# Reading a nanobody interface on a putative gamma-glutamylcyclotransferase

An aspartate sits on a strand of the target, a negative charge on a surface it shares with greasy isoleucine and valine side chains. The target is a putative gamma-glutamylcyclotransferase from leotiomyceta, and the binder is a 120-residue nanobody. Every structure and binding effect here is computed, and none is measured in a laboratory.

Target sequence: MDSHELSSPSASTELRSPADKMSGQNTCFFYGTLMAPEVFYSVLYGVRIPPKAIRDLHTFTPAILNDHCRHRIRYRDYPAVVPETGYTVRGVYATGLTDDHILKLDRFEGSEYMRVATKVDLMHKVEGREVVREIKDTTVYIFLRHKELDRRSWDFDDFRINKMPMWTRGGLGFGDESRNNSFRND

Starting nanobody: QVQLQESGGGLVQAGGSLRLSCAASGSSSEFYRMGWYRQAPGKQRELVAAINYSGDSNYANSVKGRFTISRDNAANTVYLQMNSLKPEDTAVYYCNVKDVSLGGEPSGYWGQGTQVTVSS

The two are predicted to dock like this:
């Protein structure tokens, strides 16, 4: 009987691994619905807005994933990322993830995605300017069902469709001065 | 606007070496990623090697141990030392550099390409 301890923490002896899980040593790069804080917290904690003490366990840093491309998925409102030479994906580098959080994320993403090791470039602001100086090893959910991608529309029309509607909606209203329409610091 | 000047391509016999250079000039001195890609006839463009501002690099498996990427941040120049060249390294090699605009998405700039031909 080793238990000059209370029996309440006897499970904690076998829960030494919980110390690893409580530290939140894992990270992930998110590029879709999990960038929304309410989705992130709902998946991990079952609530959309947890207490501040919980929110403070995580950091979120804008990041860039190179040689990957974000696609639309047929009949879905959420995106897919797959390896694709020469393209980039903007997303969020999230920290503070325990092993249990990773299990919940894996279940949330399901069989359509696989979590794989990758590198991302972190974006920071220095004196109002975005700079990239830091690289992190992390993981990312890669979409597995390539036949379900809407690749053709992405390669050809995504740039034109996304800019042309904003341009023609008259954000500026001045005809061909739309180069100013190309995202001045509004 | 960013201008890229590539040099160092050409014809070489198998087992030989070439060194590619790409100097970037223009609006920003802070290209967070510079790299080399290649495209052989009938194939898709593929990453050869890339190097970030911090000096971390990665290589395609087919060139590991034979090619070395490096950069000079002060000169905004990226280099690719290609040793032990093989006929399957024959391709057009493209320089790519990326910066981050304030408030914008990352942008990438491509060189016009330089031919590397490795004869057997």
């Amino acid at each position: 009987m080793d238990s000059h301890e209370l029996s309440s923490p006897s499970a904690s002896t076998e829960l030494r691994s919980p110390a690893d899980k409580m530290s939140g040593q894992n990270t992930c790069f998110f590029y879709g619905t999990l960038m929304a804080p309410e989705v992130f917290y709902s998946v991990l904690y079952g609530v959309r807005i947890p207490p501040k003490a919980i929110r403070d366990l995580h950091t979120f840093t804008p990041a860039i994933l190179n040689d990957h491309c974000r696609h639309r998925i047929r009949y879905r409102d959420y995106p897919a990322v797959v390896p694709e030479t020469g393209y980039t994906v903007r997303g969020v580098y999230a920290t503070g993830l325990t092993d249990d959080h990773i299990l919940k994320l894996d279940r949330f993403e399901g069989s359509e995605y696989m979590r794989v090791a990758t590198k991302v470039d972190l974006m920071h602001k220095v004196e109002g300017r975005e700079v990239v100086r830091e690289i992190k090893d992390t993981t990312v959910y890669i979409f597995l069902r390539h036949k379900e991608l809407d690749r053709r529309s992405w390669d050809f029309d995504d740039f034109r469709i996304n800019k042309m509607p904003m341009w023609t909606r008259g954000g500026l209203g001045f005809g061909d001065e739309s180069r100013n329409n190309s995202f001045r610091n509004d | 606007q960013v201008q890229l000047q590539e040099s160092g391509g050409g014809l070489v016999q198998a087992g030989g070496s070439l060194r590619l250079s790409c100097a970037a000039s223009g609006s920003s001195s802070e290209f967070y990623r510079m790299g080399w890609y290649r495209q052989a006839p009938g194939k898709q463009r593929e990453l050869v090697a890339a190097i970030n501002y911090s000096g971390d690099s990665n290589y395609a498996n087919s060139v590991k141990g034979r090619f070395t990427i490096s950069r000079d941040n002060a000169a905004n120049t990226v280099y690719l030392q290609m040793n032990s060249l093989k006929p399957e390294d024959t391709a057009v090699y493209y320089c790519n550099v990326k910066d981050v605009s304030l408030g914008g998405e990352p942008s990438g700039y491509w060189g016009q390409g330089t031919q590397v031909t490795v004869s057997s």

Residues are numbered sequentially along each chain, without an antibody numbering scheme. That aspartate is the target's Asp121, and the starting design covers it with Tyr32 of CDR1. Each candidate is built from the best design so far and compared with it.

## N52E/K98L

Were the binder to carry N52E/K98L, how would it fare?

Prediction: Likely worse than the starting design. Asn52 in CDR2 rests against the target's Ile135, and Lys98 in CDR3 against its Thr88. The candidate has no reliable placement on the target. A new charge beside isoleucine may be costly, but so may the loss of lysine.

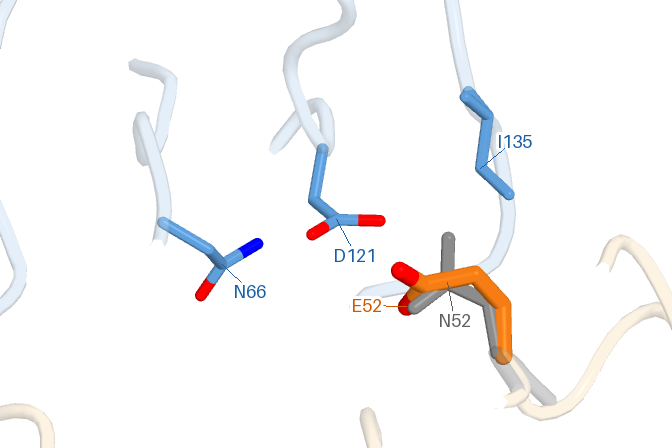
N52E overlaid on the earlier pose near Asn66, Asp121 and Ile135, with the old side chain gray, the new one orange and target residues blue. Each close-up shows one of several predicted models, with close polar atoms joined by dashes; only those that persist from model to model count as bonds in the text.

## S57A

How does S57A stack up against the best design so far?

Prediction: Roughly level. Neither serine nor alanine at this CDR2 position keeps a steady hold on the target. Framework Arg45 gains a contact with the target's Thr85, to no evident benefit, and Ser57 stays.

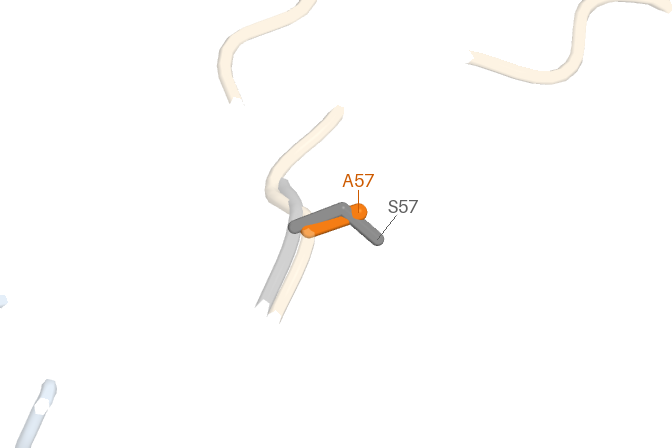
S57A, with the old binder overlaid on the new pose and no target residue near enough to draw.

## R33N/P106Q

What would you expect R33N/P106Q to do to binding strength?

Prediction: Probably weaken it. Arg33 in CDR1 lies against the target's Asn66 and forms a salt bridge with its Asp67, while Pro106 in CDR3 meets its Ile64 and Arg90. No dependable pose emerges for the candidate. Losing the charge or making position 106 polar could each be responsible.

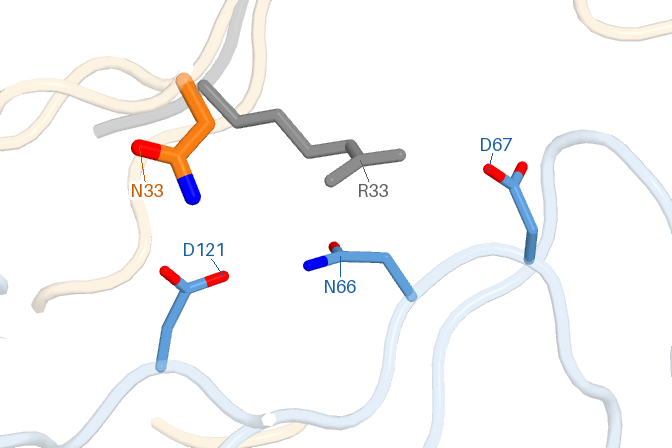
R33N overlaid on the earlier pose, near the target's Asn66, Asp67 and Asp121.

## Y32F/S54E

Does Y32F/S54E give a better binder, a worse one or an equivalent?

Prediction: A worse binder. Tyr32 nestles against the target's Ile64, Asp121 and Val132, while Ser54 in CDR2 only grazes its Arg133. Phenylalanine keeps the ring without the hydroxyl, and glutamate might seem a good partner for arginine. Yet the pose becomes uncertain, and we cannot separate the two effects.

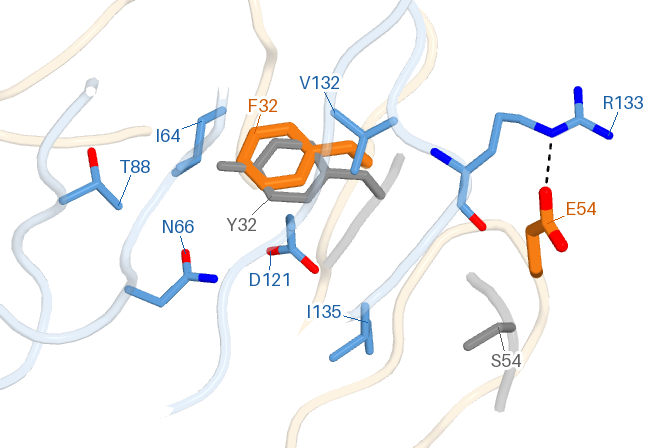
Y32F/S54E, with the target's Ile64, Asp121, Val132 and Arg133 among the residues drawn.

## D56L

If the binder carries D56L, how does it fare?

Prediction: Likely worse than the best design so far. Asp56 in CDR2 leans on the target's Ile135, so leucine looks like a natural match, but the candidate finds no convincing pose. The contacts do not explain this; perhaps aspartate helps shape the loop.

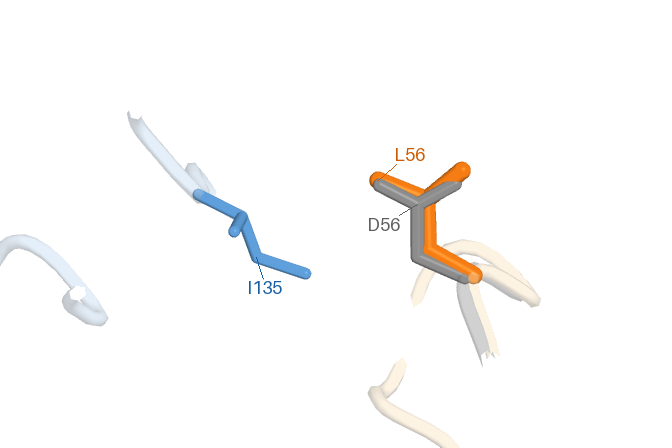
D56L overlaid on the earlier pose beside the target's Ile135.

## Y32M/K98S

Where does Y32M/K98S stand against the best design so far?

Prediction: Behind it. Flexible methionine replaces the ring covering the target's Ile64, Asp121 and Val132, and short serine replaces the lysine reaching its Thr88. Either could reduce the surface buried, though there is no trustworthy pose to check.

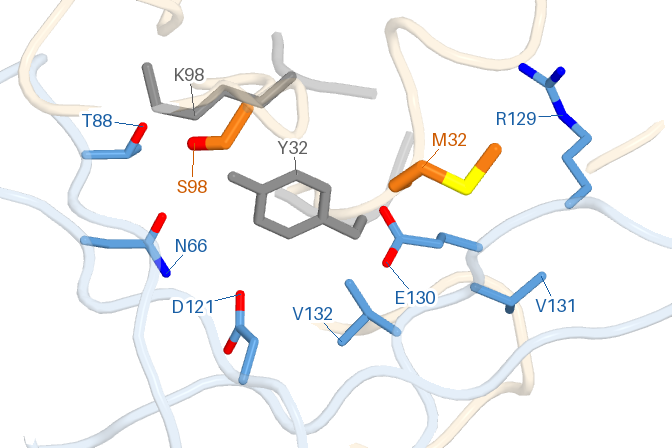
Y32M/K98S, with the target's Asn66, Thr88, Asp121 and Val132 among the residues drawn.

## E30Y

What should E30Y do to the strength of binding, if anything?

Prediction: Probably weaken it. Glu30 in CDR1 forms a salt bridge with the target's Arg133, which neutral tyrosine cannot supply, and the candidate's placement is unresolved. The charge pair may help hold this pose, or the ring may fit poorly.

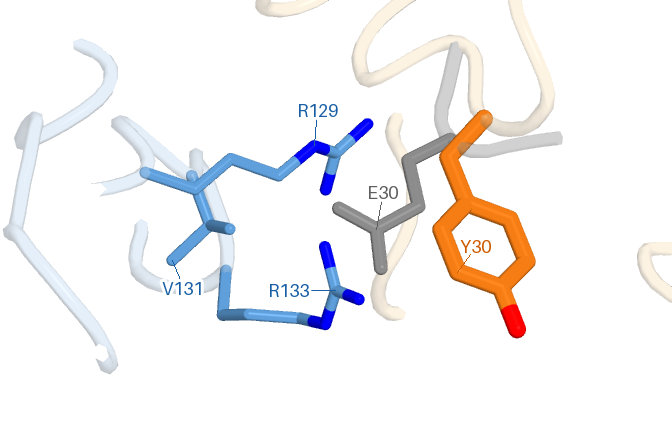
E30Y overlaid on the earlier pose near the target's Arg129, Val131 and Arg133.

## N58E

How would you judge N58E: better, worse or equivalent?

Prediction: A far better binder. Asn58 in CDR2 has no lasting target contact, whereas the longer glutamate reaches the target's Lys119. The contact is one of packing, though the opposite charges plausibly help.

Elsewhere, the binder's Ser54 and Lys98 gain hydrogen bonds to the target backbone at Arg133 and Gly86 respectively, while its Trp110 leaves Gly86. N58E is carried forward.

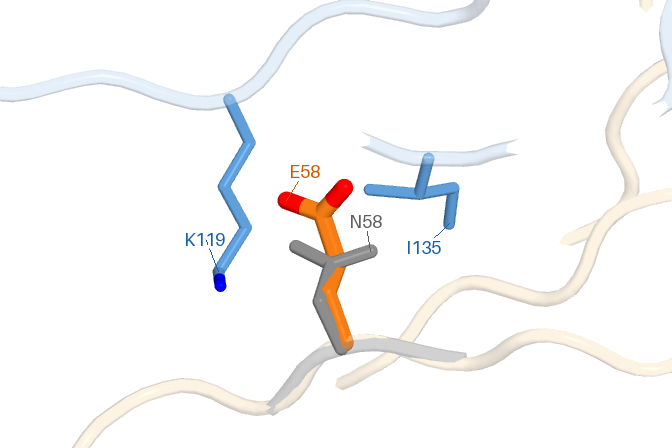
N58E near the target's Lys119 and Ile135, with the old binder overlaid on the new pose.

## G108N

Were the binder to carry G108N, how would it compare?

Prediction: Likely on par with the best design so far. Gly108 in CDR3 makes no steady contact. Asparagine hydrogen-bonds to the backbone of the target's Gly86, and the binder's Trp110 returns to that residue. The new bond may merely replace one to water, and Gly108 stays.

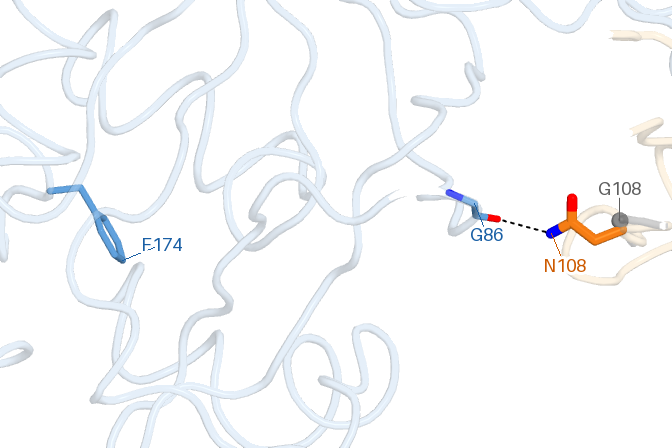
G108N near the target's Gly86 and Phe174.

## Y32R

How does Y32R measure up on binding?

Prediction: Far behind the best design so far. Tyr32 now hydrogen-bonds to the target's Asn66 as well as covering its Ile64, Asp121 and Val132. Arginine could in principle pair with the aspartate, but no credible pose results. This substitution comes alone, and it suggests that charge cannot replace tyrosine's fit against a partly hydrophobic patch.

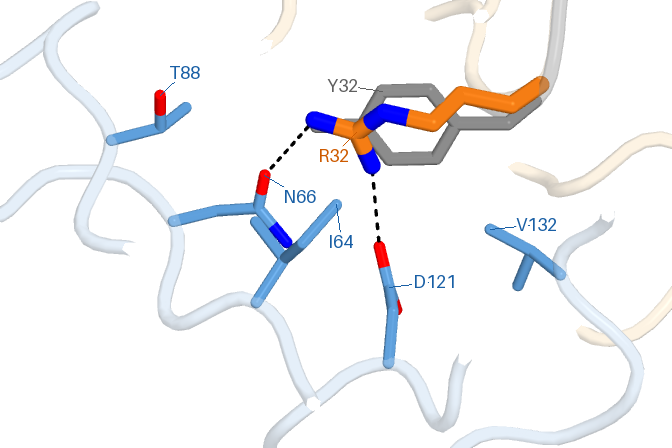
Y32R among the target's Ile64, Asn66, Thr88, Asp121 and Val132.

## S54N

What do you expect S54N to do to binding?

Prediction: Probably weaken it. Ser54 hydrogen-bonds to the backbone of the target's Arg133, and asparagine only brushes that residue. The short hydroxyl seems to have a geometry that the larger amide cannot copy.

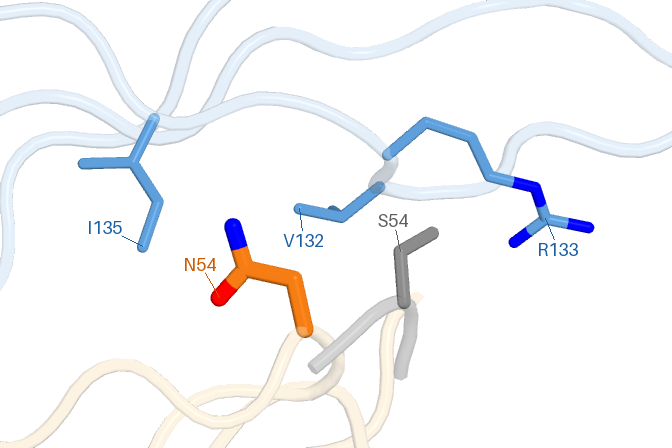
S54N beside the target's Val132, Arg133 and Ile135.

## E58W

Is the E58W candidate better, worse or equivalent?

Prediction: A far worse binder. Glu58 lies along the target's Lys119. Tryptophan settles on the target's Ile135 instead, and the binder's Asp56 loses its contact there. The hydrophobic pairing apparently fails to repay the loss of an acid near the lysine.

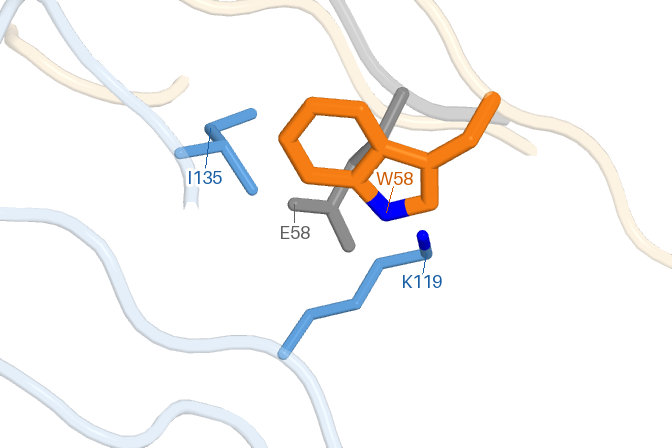
E58W near the target's Lys119 and Ile135.

## E58Y

With E58Y, how would the binder fare?

Prediction: Likely far worse than the best design so far. Tyrosine scarcely meets the target's Lys119, where glutamate makes firm contact. The binder's Gly104 also loses its backbone hydrogen bond to the target's Arg90, though Trp110 regains the target's Gly86. Asparagine, tryptophan and tyrosine are all neutral and all trail glutamate, which points to charge.

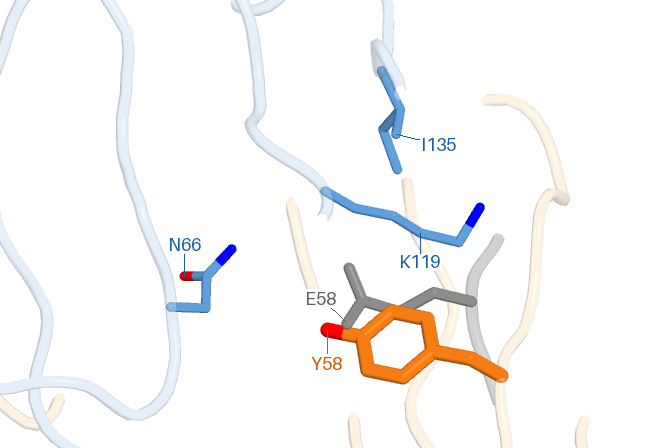
E58Y near the target's Asn66, Lys119 and Ile135.

## Y32N/E105N

How does Y32N/E105N stack up against the best design so far?

Prediction: Far behind it. Small, polar asparagines replace both the ring over the target's Ile64, Asp121 and Val132 and the CDR3 glutamate resting on its Arg90. The candidate cannot be placed with confidence. That agrees with the other changes at position 32, but E105N may share the blame.

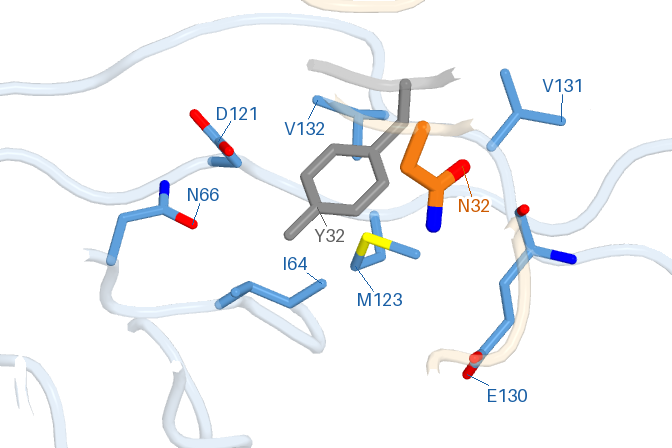
Y32N, with the target's Ile64, Asn66, Asp121 and Val132 among the residues drawn.

## R33K

What effect, if any, should R33K have on binding strength?

Prediction: Probably strengthen it. In the current pose, Arg33 touches the target's Asn66 and forms its salt bridge with Asp121. Lysine keeps the bridge and gives up Asn66. The pose shifts, and the binder's Lys98 loses its hydrogen bond to the target's Gly86 backbone.

These contacts do not account for the gain, although the slimmer side chain may let this particular design settle better. R33K is carried forward.

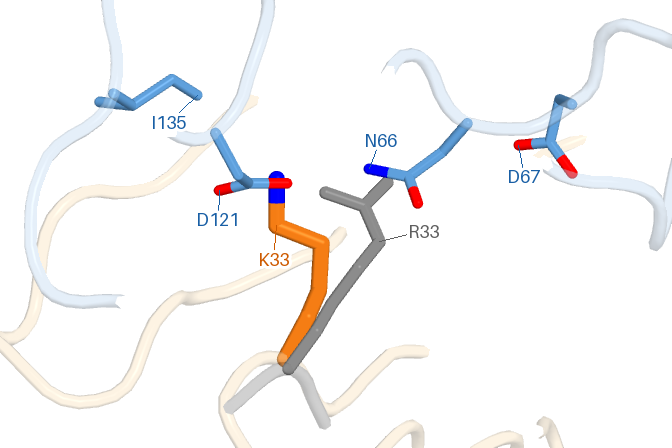
R33K near the target's Asn66, Asp67, Asp121 and Ile135.

## N52I/P106I

What is your verdict on N52I/P106I: better, worse or equivalent?

Prediction: A better binder. Asn52 hydrogen-bonds to the backbone of the target's Arg133, whereas isoleucine lies along the target strand from Val132 to Ile135. Pro106 touches the target's Ile64, Thr88 and Arg90, and its replacement keeps only Ile64.

The pose shifts again. The binder's Tyr32 gains a hydrogen bond to the target's Asp121, Lys33 presses against that aspartate, and Asp56 hydrogen-bonds to the target's Ile135 backbone. The binder's Glu30 and Tyr53 both let go of Arg133. Broader hydrophobic contact may explain the gain, but neither substitution is tested alone. Both are carried forward.

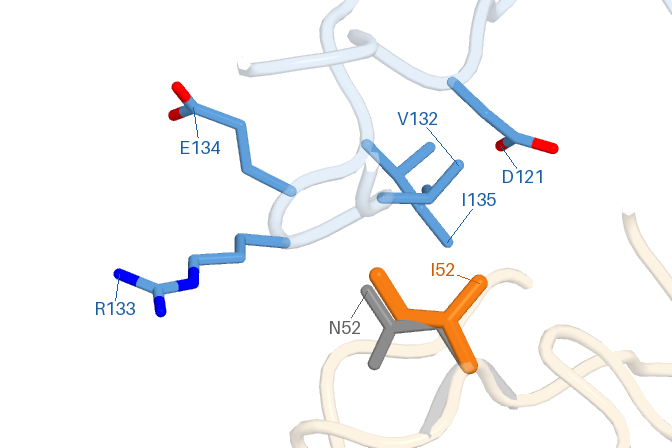
N52I beside the target's Asp121 and Val132 through Ile135, with the old binder overlaid on the new pose.

## K33R

Were the binder now to carry K33R, how would it fare?

Prediction: Likely on par with the best design so far. Like lysine, arginine lies against the target's Asp121 and forms a salt bridge with it. It also reaches the target's Asn66, which the binder's Lys98 gives up. Lysine's earlier advantage therefore seems to depend on its surroundings. Lys33 stays.

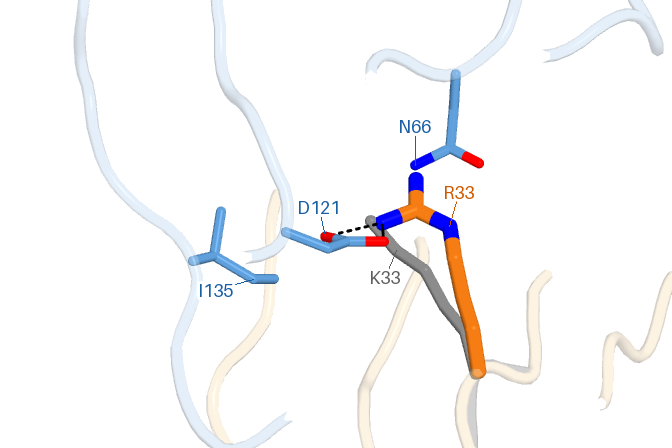
K33R near the target's Asn66, Asp121 and Ile135.

## S57A

In this background, how does S57A compare with the best design so far?

Prediction: Roughly level. Serine and alanine both just skim the target's Ile135, so the hydroxyl appears to contribute little. Ser57 stays.

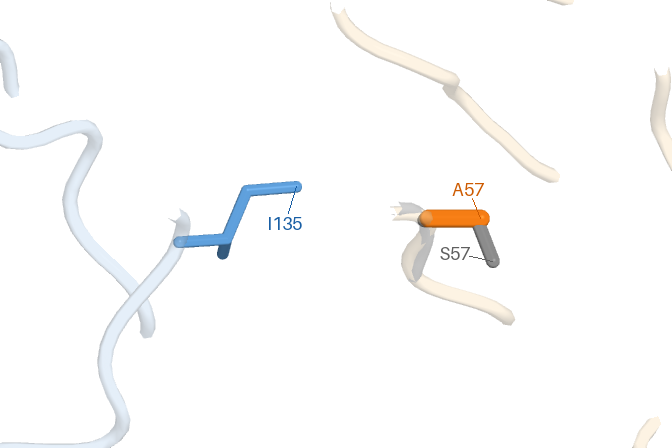
S57A beside the target's Ile135.

## What this target wants

The best design overall carries R33K/N52I/N58E/P106I and is predicted to bind far better than the start, with a confidently modelled interface.

Final nanobody: QVQLQESGGGLVQAGGSLRLSCAASGSSSEFYKMGWYRQAPGKQRELVAAIIYSGDSEYANSVKGRFTISRDNAANTVYLQMNSLKPEDTAVYYCNVKDVSLGGEISGYWGQGTQVTVSS

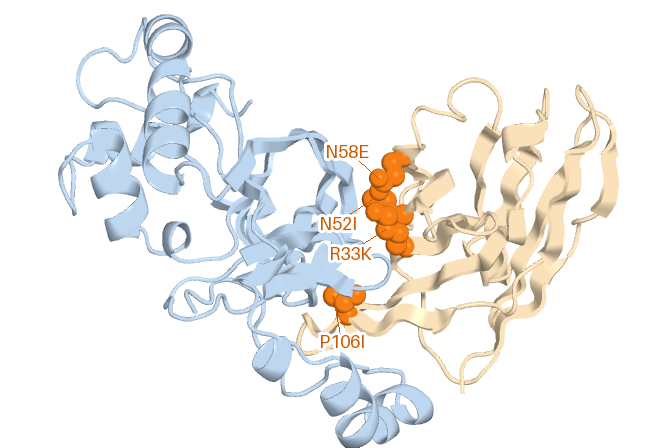
The whole final complex, with the target pale blue, the binder pale orange and the side chains that differ from the start as orange spheres.

Around the target's Asp121, the predictions favor tyrosine at binder position 32, which hydrogen-bonds to the aspartate and covers Ile64 and Val132. Beside it they favor a positive side chain at 33, where lysine and arginine do about equally well in the final background.

They favor glutamate at binder position 58, next to the target's Lys119, even though it also lies near the like-charged Asp121. Along the target strand from Val132 to Ile135, they favor isoleucine at 52, with Ser54 and Asp56 bonding to the target backbone. The support for Ile52 is shared with Ile106, which meets the target's Ile64.

The rest of the modelled interface comes from framework Tyr37, Arg45 and Trp110 around the target's Asp67 and Thr85, and from CDR3, where Lys98 meets the target's Asn66 and Thr88 and Gly104 bonds to its Arg90. Binder positions 57 and 108 appear indifferent to the changes tried.

The predictions argue against replacing Tyr32, most directly with arginine, and against aromatic rings at 58, asparagine at 54, leucine at 56 and, in the starting pose, tyrosine at 30.